# Side-chain swaps in a minibinder against a terminase small subunit

The target was the terminase small subunit from Bacilli, possibly just one domain of it.

Target sequence: MDMIVGTQQLADVIGKTPKWVNTLTRDGVLEQISRGKYDLANNVQRYIKYAQHLSDNTDIDYNEEKALHERAKRKIAELDLAEKELSLIQIDEVVKIIERMVGLFKARCLTIPSKVSPLLQFETEMPVIVGILQKEIKEALQELADHYTNFAEKGTVEPTGEEHEPETS

Starting minibinder: NNKEEEKEALEQIIELLEETLDKLEEYQEEVKERYKGSDIDLSPFDEAKEFVEGMIDIAEEAIEEL

The predicted pose of the binder on its target:
């Protein structure tokens, strides 16, 4: 269970607010690995020990403390499952983007016969015919490269619509 | 009609298609490395390469028929 969580996630696990988590961190009860990041297992153990000390002073019985411990363990398992499900969703979305990119490339290639046939009926010079076909294949490859570059950079199209590459005709 | 010119034209197209295969392989390897540690399905790249290989086969058959 070596999960690193944020302040909000840790607060949710122990049934408190982020403000309370920050207070316990300042008081030395909880330990940050770095700003806003906590080892979940370590800090749950630290909180349980702290809460047990409070129960000795507040007459909280053994069954209630055990119930709090089991609730915390169940919450940890739920967060672990949610993290794994999110990771699988991200990979599925990447595969769908790749499938779309390949599909567009294949579709573009399949348009070449109908696009060039009218042009070829007036051409008898082999260098001209080769140039027409090469141009169309290069354009299909360039469109594939553009889609791949967009996918490979930051994973998104920027909202400003910058025109550094795709705007060249 | 000069059969040698037709053969050379088809060979130029095949060379471009082989360059396309090289690019698809390059993209596939970059994605594989970027998401290593996962079981990402890269079969769409295999499908694209098979599609291009099919175009190369058609061009090679056209050469054989000259």
């Amino acid at each position: 269970m070596d999960m690193i969580v944020g302040t909000q996630q840790l607060a949710d696990v122990i049934g408190k607010t982020p403000k309370w988590v920050n207070t316990l961190t300042r008081d030395g009860v909880l330990e940050q690995i770095s700003r806003g990041k906590y080892d979940l297992a370590n800090n749950v153990q630290r909180y349980i020990k702290y809460a047990q000390h409070l129960s000795d002073n507040t007459d909280i019985d053994y069954n209630e403390e055990k119930a709090l411990h089991e609730r915390a363990k169940r919450k940890i398992a739920e967060l672990d499952l949610a993290e794994k499900e999110l990771s699988l969703i991200q990979i599925d979305e990447v595969v769908k983007i790749i499938e779309r990119m390949v599909g567009l490339f294949k579709a573009r290639c399949l348009t070449i016969p109908s696009k060039v046939s009218p042009l070829l009926q007036f051409e008898t010079e082999m260098p001209v015919i080769v140039g027409i076909l090469q141009k169309e294949i290069k354009e299909a490859l360039q469109e594939l490269a553009d889609h791949y570059t967009n996918f490979a950079e930051k994973g998104t199209v920027e909202p400003t619509g910058e025109e550094h590459e795709p705007e060249t005709s | 009609n000069n059969k040698e010119e037709e053969k050379e034209a088809l060979e130029q197209i095949i060379e471009l298609l082989e360059e396309t295969l090289d690019k698809l392989e390059e993209y596939q390897e970059e994605v594989k490395e970027r998401y290593k540690g996962s079981d990402i399905d890269l079969s769409p790249f295999d499908e694209a390469k098979e599609f291009v290989e099919g175009m190369i086969d058609i061009a090679e058959e056209a050469i054989e028929e000259l």

All structures and binding effects here were computed rather than measured, and the predictions may be mistaken.

## From helix 2 to the end of helix 1

Step 1 made the swap F51A in the binder's helix 2. For this variant, predicted binding deteriorated relative to the parent sequence, meaning the leading design at the time. The F51 ring had rested against target K106, C109 and L110, whereas alanine kept no lasting contact. A methyl group was probably too small to cover that largely nonpolar patch, and the swap was dropped.

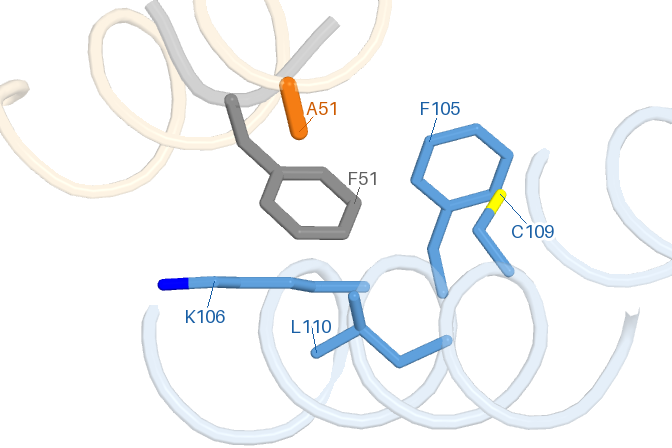
F51A beside target F105, K106, C109 and L110, with the old side chain in gray, the new one in orange and target residues in blue. These views use one predicted model apiece and draw its polar contacts as dashes; the text counts only contacts that most of the models share.

Step 2 tried E30D in helix 1, which left the binder with about the same predicted affinity. Like glutamate, aspartate lay against target Y148 and formed a hydrogen bond with it. The carboxylate apparently still reached its partner on a shorter side chain. The parent sequence was kept.

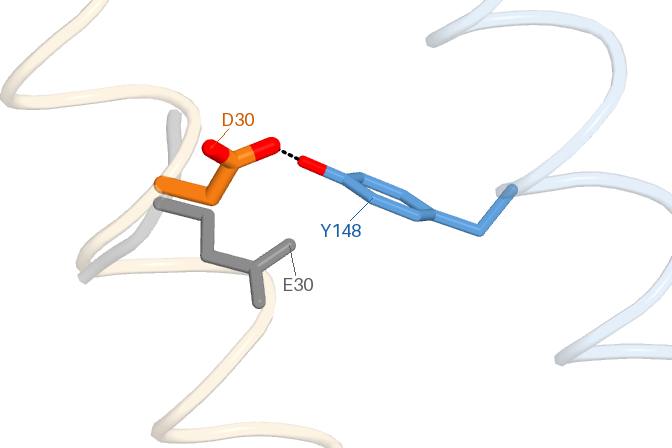
E30D beside target Y148.

In step 3, the binder was changed by Y27V, D41V and F51V. What followed was a large impairment of predicted binding. Y27 had touched target L144 and Y148, the loop residue D41 had touched target V95, and F51 had covered the patch around target C109. The variant could not be placed reliably on the target and was discarded. Losing both aromatic rings was a plausible cause, but the effects of the swaps could not be separated.

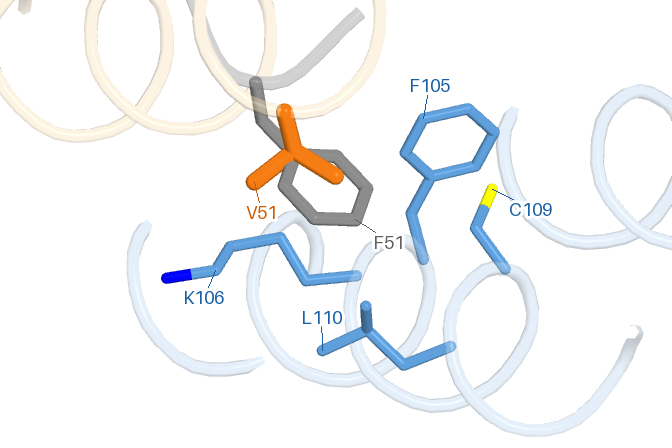
F51V beside target F105, K106, C109 and L110.

Step 4 introduced Y35I near the end of helix 1, and predicted binding deteriorated sharply. Tyrosine had leaned on target I91 and V94, while the isoleucine variant gave no trustworthy binding geometry. Although hydrophobic, isoleucine is shorter and branches close to the backbone, so it may have been a poor substitute for a flat ring. Y35 stayed.

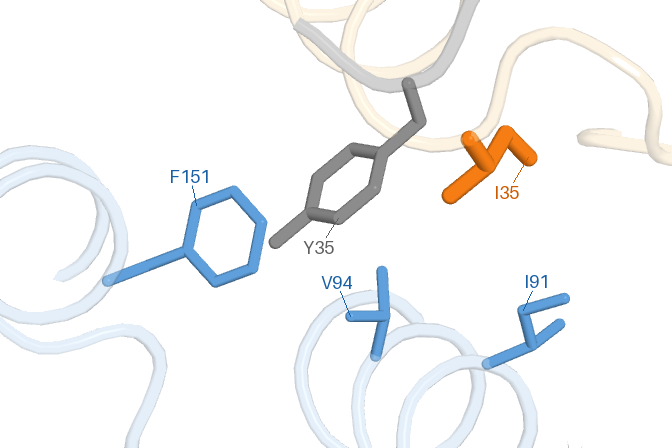
Y35I beside target I91, V94 and F151.

## The middle of helix 1 and the loop

Step 5 tested K23E, which made the binder bind far worse in the prediction. Lysine had only grazed target L141, and glutamate sat against it more fully, so the contacts did not explain the loss. Reversing the charge may have caused repulsion in an already acidic binder, where E19 and E26 lie about a helical turn away. The swap was rejected.

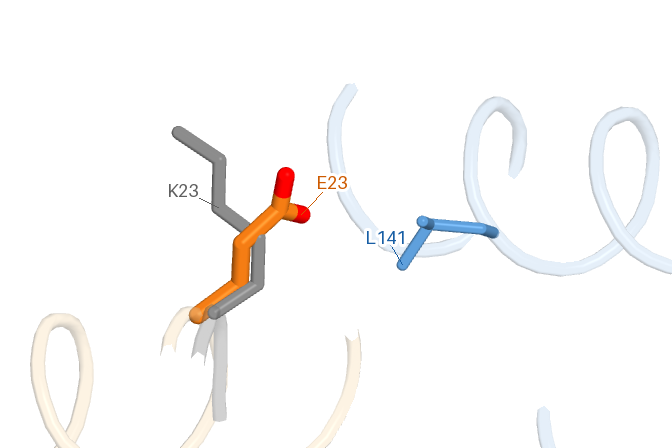
K23E beside target L141.

Step 6 changed the binder by T20V, and the result was an enhancement of predicted binding. Both threonine and valine nestled against target F105 and L141. The two side chains have nearly the same shape, but valine carries a methyl in place of a hydroxyl. That probably avoided the cost of burying a polar group against a hydrophobic surface. The T20V design became the parent sequence.

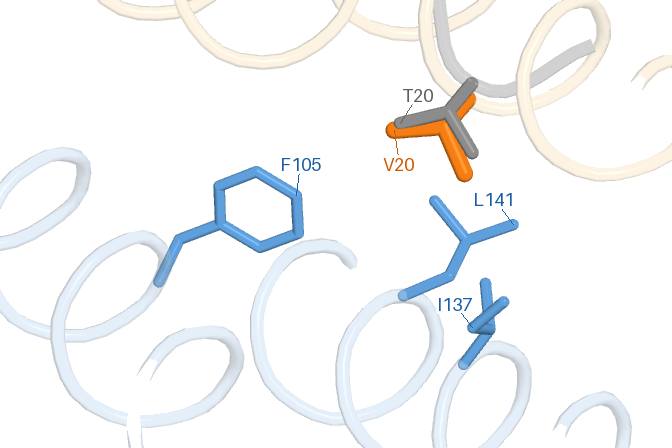
T20V beside target F105, I137 and L141.

Step 7 made the loop swap I40V, and this variant was expected to bind more weakly. Isoleucine had spanned target I91, V94 and V95, whereas valine held on to I91 alone. Removing a single carbon seemed to leave this nonpolar patch less well covered, so I40 was retained.

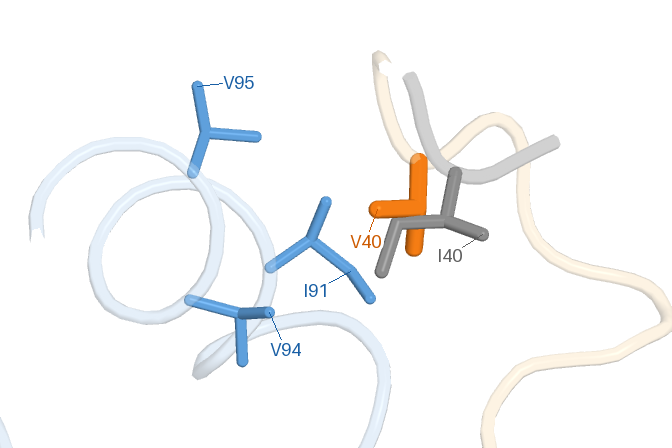
I40V beside target I91, V94 and V95.

Step 8 returned to E30D, now alongside V20, and the binder was modelled as binding essentially no differently. Aspartate again preserved both the hydrogen bond and the close contact with target Y148, which likely accounted for the tolerance. The swap was not adopted.

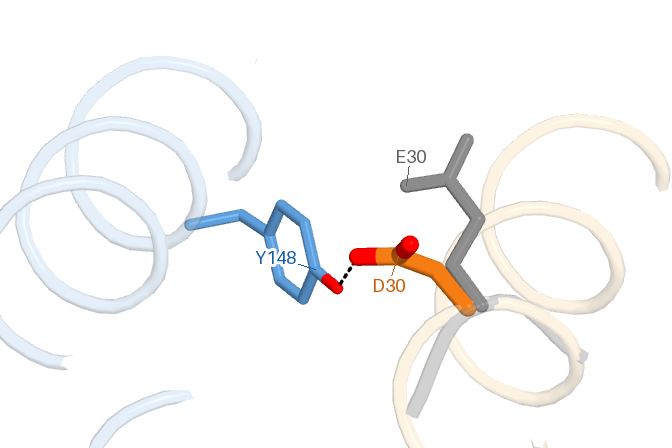
E30D beside target Y148, with the old binder laid onto the new pose.

Step 9 combined E5R, Q28R and I40V, and computed binding was impaired. E5 had only brushed target P127, and R5 formed a salt bridge with target E125. Position 28 had no persistent target contact as either residue. V40 again lost target V94 and V95. Since I40V had been unfavorable alone, it could account for the decline, which the new salt bridge did not offset. None of the swaps was kept.

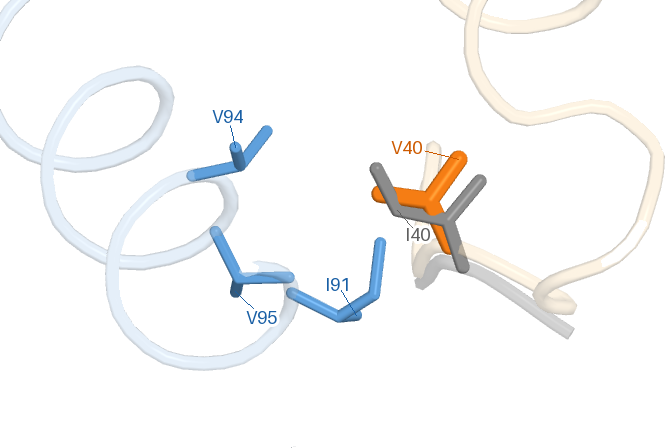
I40V beside target I91, V94 and V95.

## Both ends of helix 1

Step 10 tried E6D near the binder's N terminus. For this variant, predicted binding persisted about unchanged. Both acids rested on target M126, suggesting that this contact did not need the extra length of glutamate. The parent sequence stood.

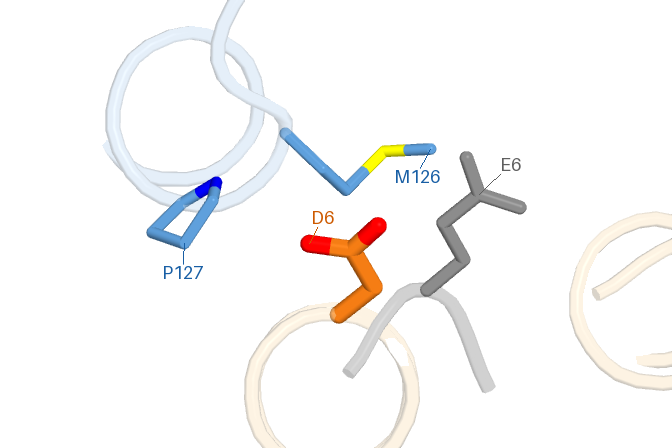
E6D beside target M126 and P127.

Step 11 brought together E6D, Y35F and E65N, which left the binder's predicted affinity much the same. D6 still met target M126, and position 65 made no regular contact before or after. F35 kept tyrosine's contacts with target I91 and V94. Set beside Y35I, this suggested that the ring mattered more than the hydroxyl, although Y35F was not tested alone. The combination was not carried forward.

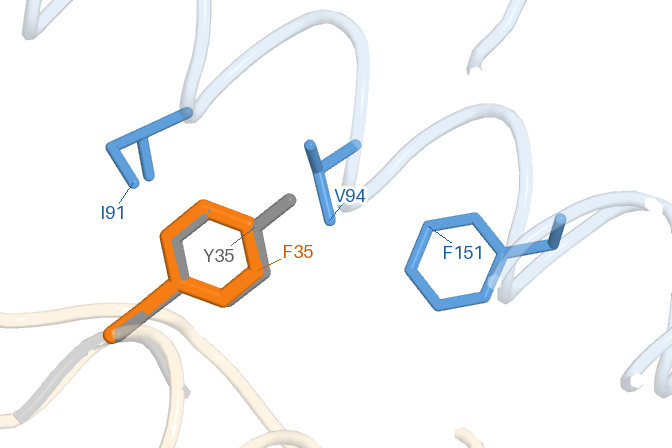
Y35F beside target I91, V94 and F151.

In step 12, the binder was changed by Y35W, with an impairment of predicted binding. Tryptophan kept target V94 and reached target F151 and T156, but gave up target I91, as did the binder's S38. Binder D41 also came close to the similarly charged target E99. The larger ring may have displaced the neighboring loop, implying that this site preferred a ring the size of tyrosine's or phenylalanine's. The swap was dropped.

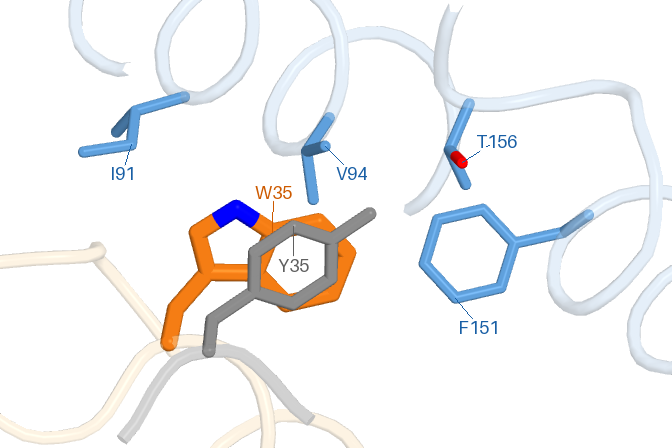
Y35W beside target I91, V94, F151 and T156.

Step 13 combined E5R, V31L and I40V, and modelled binding deteriorated greatly. R5 again paired with target E125, while V40 lost target V95. L31 added target Y148 to valine's contacts with target I98 and F151. In helix 2, binder F45 shifted from target M101 to V102, and binder A48 lost V102. Because the decline exceeded that of step 9, crowding by L31 was a reasonable suspicion, though an untested one. The parent sequence was kept.

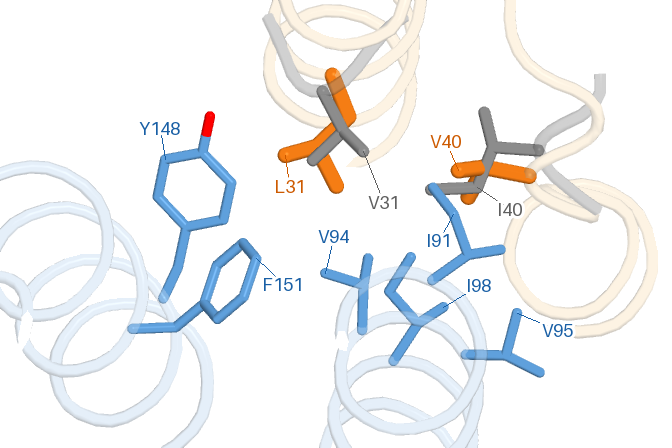
I40V and V31L beside target I91, V94, V95, I98, Y148 and F151.

## Around target F105 and I137

Step 14 tested V52L in helix 2, which was predicted to make the binder bind much worse. Leucine touched target F105 just as valine had, but binder A48 lost target V102 and binder I13 lost target Q134. The longer side chain may have acted as a wedge, holding other residues away from the target. V52 stayed.

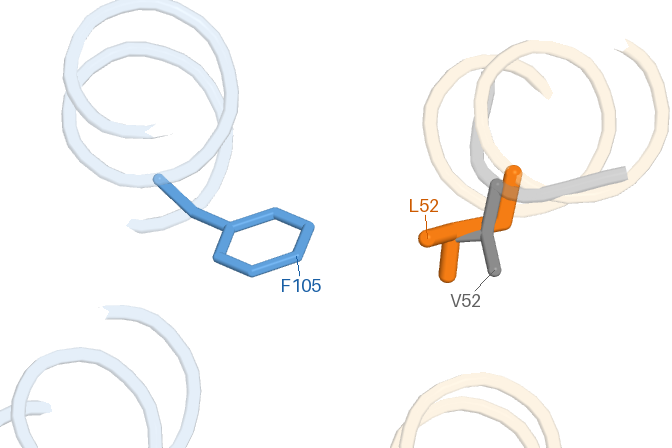
V52L beside target F105.

Step 15 changed the binder by L24Y in helix 1. A severe impairment of predicted binding followed. Leucine had sat against target L144, and tyrosine kept that contact while extending to target F105. The added contact did not itself explain the loss, but a rigid ring with a polar tip may have fitted this hydrophobic space badly. The swap was rejected.

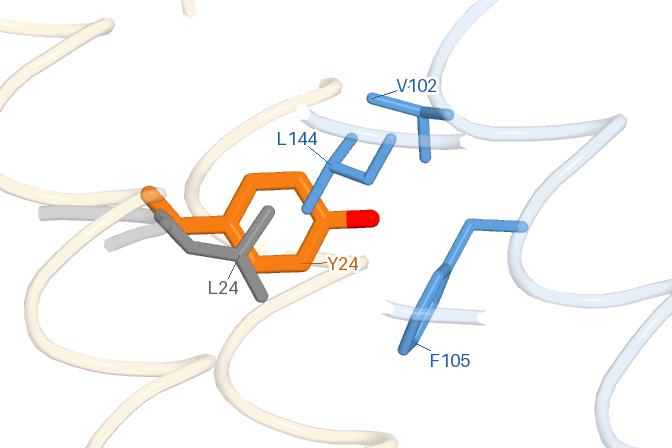
L24Y beside target V102, F105 and L144.

Step 16 introduced L16F, and for this variant computed binding weakened. Leucine had lain across target Q134, I137 and K138. Phenylalanine retained I137 and K138 but lost Q134, which binder I13 also ceased to touch. The ring probably followed the target helix less closely than leucine did, and L16 was retained.

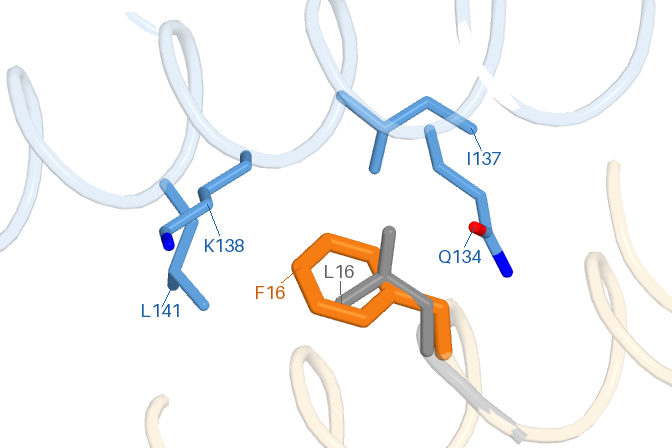
L16F beside target Q134, I137, K138 and L141.

## Along target M126 to Y148

Step 17 combined E6D, I13L and A59V, which made the binder bind better in the prediction. D6 stayed on target M126, and position 59 had no stable target contact as either residue. I13 had touched target V130, L133, Q134 and I137, whereas L13 touched only L133. Meanwhile, binder A9 gained target P127 and binder L10 gained target M126, so the start of helix 1 may have settled more comfortably.

E6D alone had been about neutral, making I13L or A59V the likelier source of the gain, but neither was isolated. All three swaps entered the parent sequence.

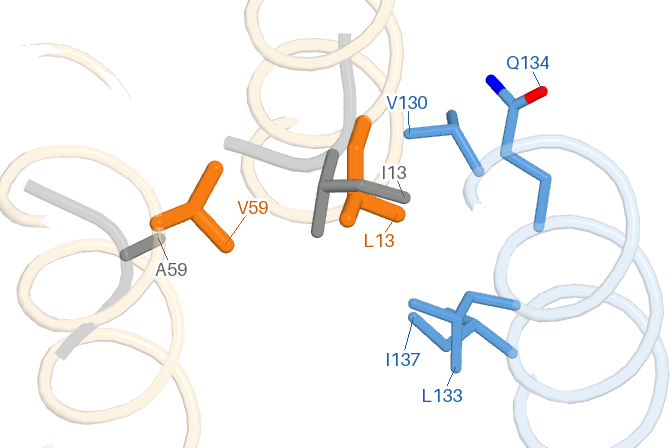
I13L and A59V, shown with target V130, L133, Q134 and I137.

In step 18, the new parent sequence was changed by E30D, with no clear net effect on predicted binding. Aspartate once more lay against target Y148 and kept the hydrogen bond, so the two acids appeared interchangeable here. E30 remained.

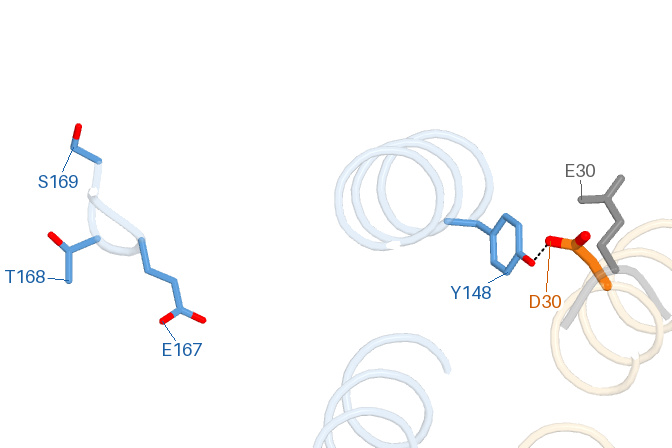
E30D shown with target Y148, E167, T168 and S169.

Step 19 combined E26S, E30L and Y35F, and predicted binding deteriorated. Position 26 had no lasting target contact either way, and F35 preserved the contacts with target I91 and V94. L30 still touched target Y148 but could not form a hydrogen bond with it. That loss was a plausible cause, since Y35F had been tolerated in step 11, although E26S could not be excluded. The swaps were discarded.

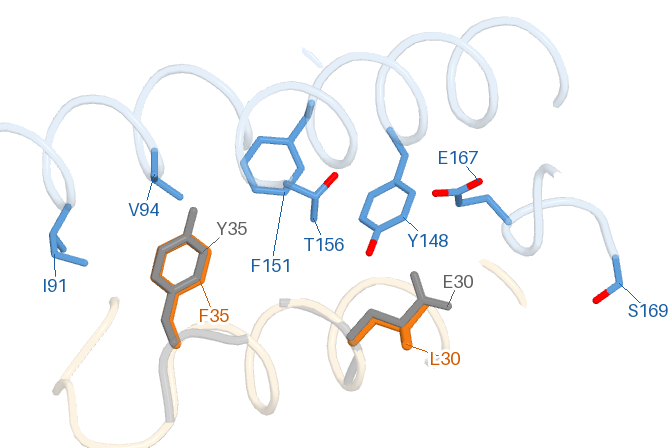
Y35F and E30L shown with target I91, V94, Y148, F151, T156, E167 and S169.

## The complete interface

The best design came from step 17 and carried E6D, I13L, T20V and A59V. It was predicted to bind far better than the starting binder, and its interface was modelled with confidence.

Final sequence: NNKEEDKEALEQLIELLEEVLDKLEEYQEEVKERYKGSDIDLSPFDEAKEFVEGMIDIVEEAIEEL

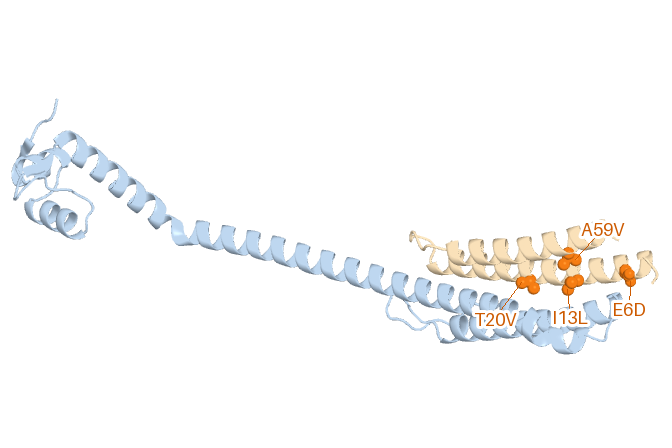
The whole final complex, with the target in pale blue, the binder in pale orange and the side chains that differ from the start as orange spheres.

The predictions favored a largely hydrophobic binder face with closely matched side-chain sizes. At its center, they preferred valine to threonine at binder position 20, against target F105 and L141. Nearby, they favored leucine at binder positions 16 and 24 and valine at 52, where larger residues lowered predicted binding. Binder L13 against target L133 and the noncontacting V59 were favored only as part of a combination.

Elsewhere, the predictions favored keeping enough bulk: binder F51 over target K106, C109 and L110, and binder I40 over target I91, V94 and V95. Binder position 35 appeared to need tyrosine or phenylalanine, with isoleucine and tryptophan both disfavored. Binder Y27 and V31, on the patch around target Y148 and F151, also seemed worth preserving, though they were changed only in combinations.

Among polar residues, the predictions accepted either acid at binder position 6, and at position 30, where both formed the hydrogen bond to target Y148. They favored lysine over glutamate at binder position 23. The swaps to avoid were that charge reversal, trimming of the hydrophobic anchors, and added bulk in sites that were already filled, even when it brought a new contact.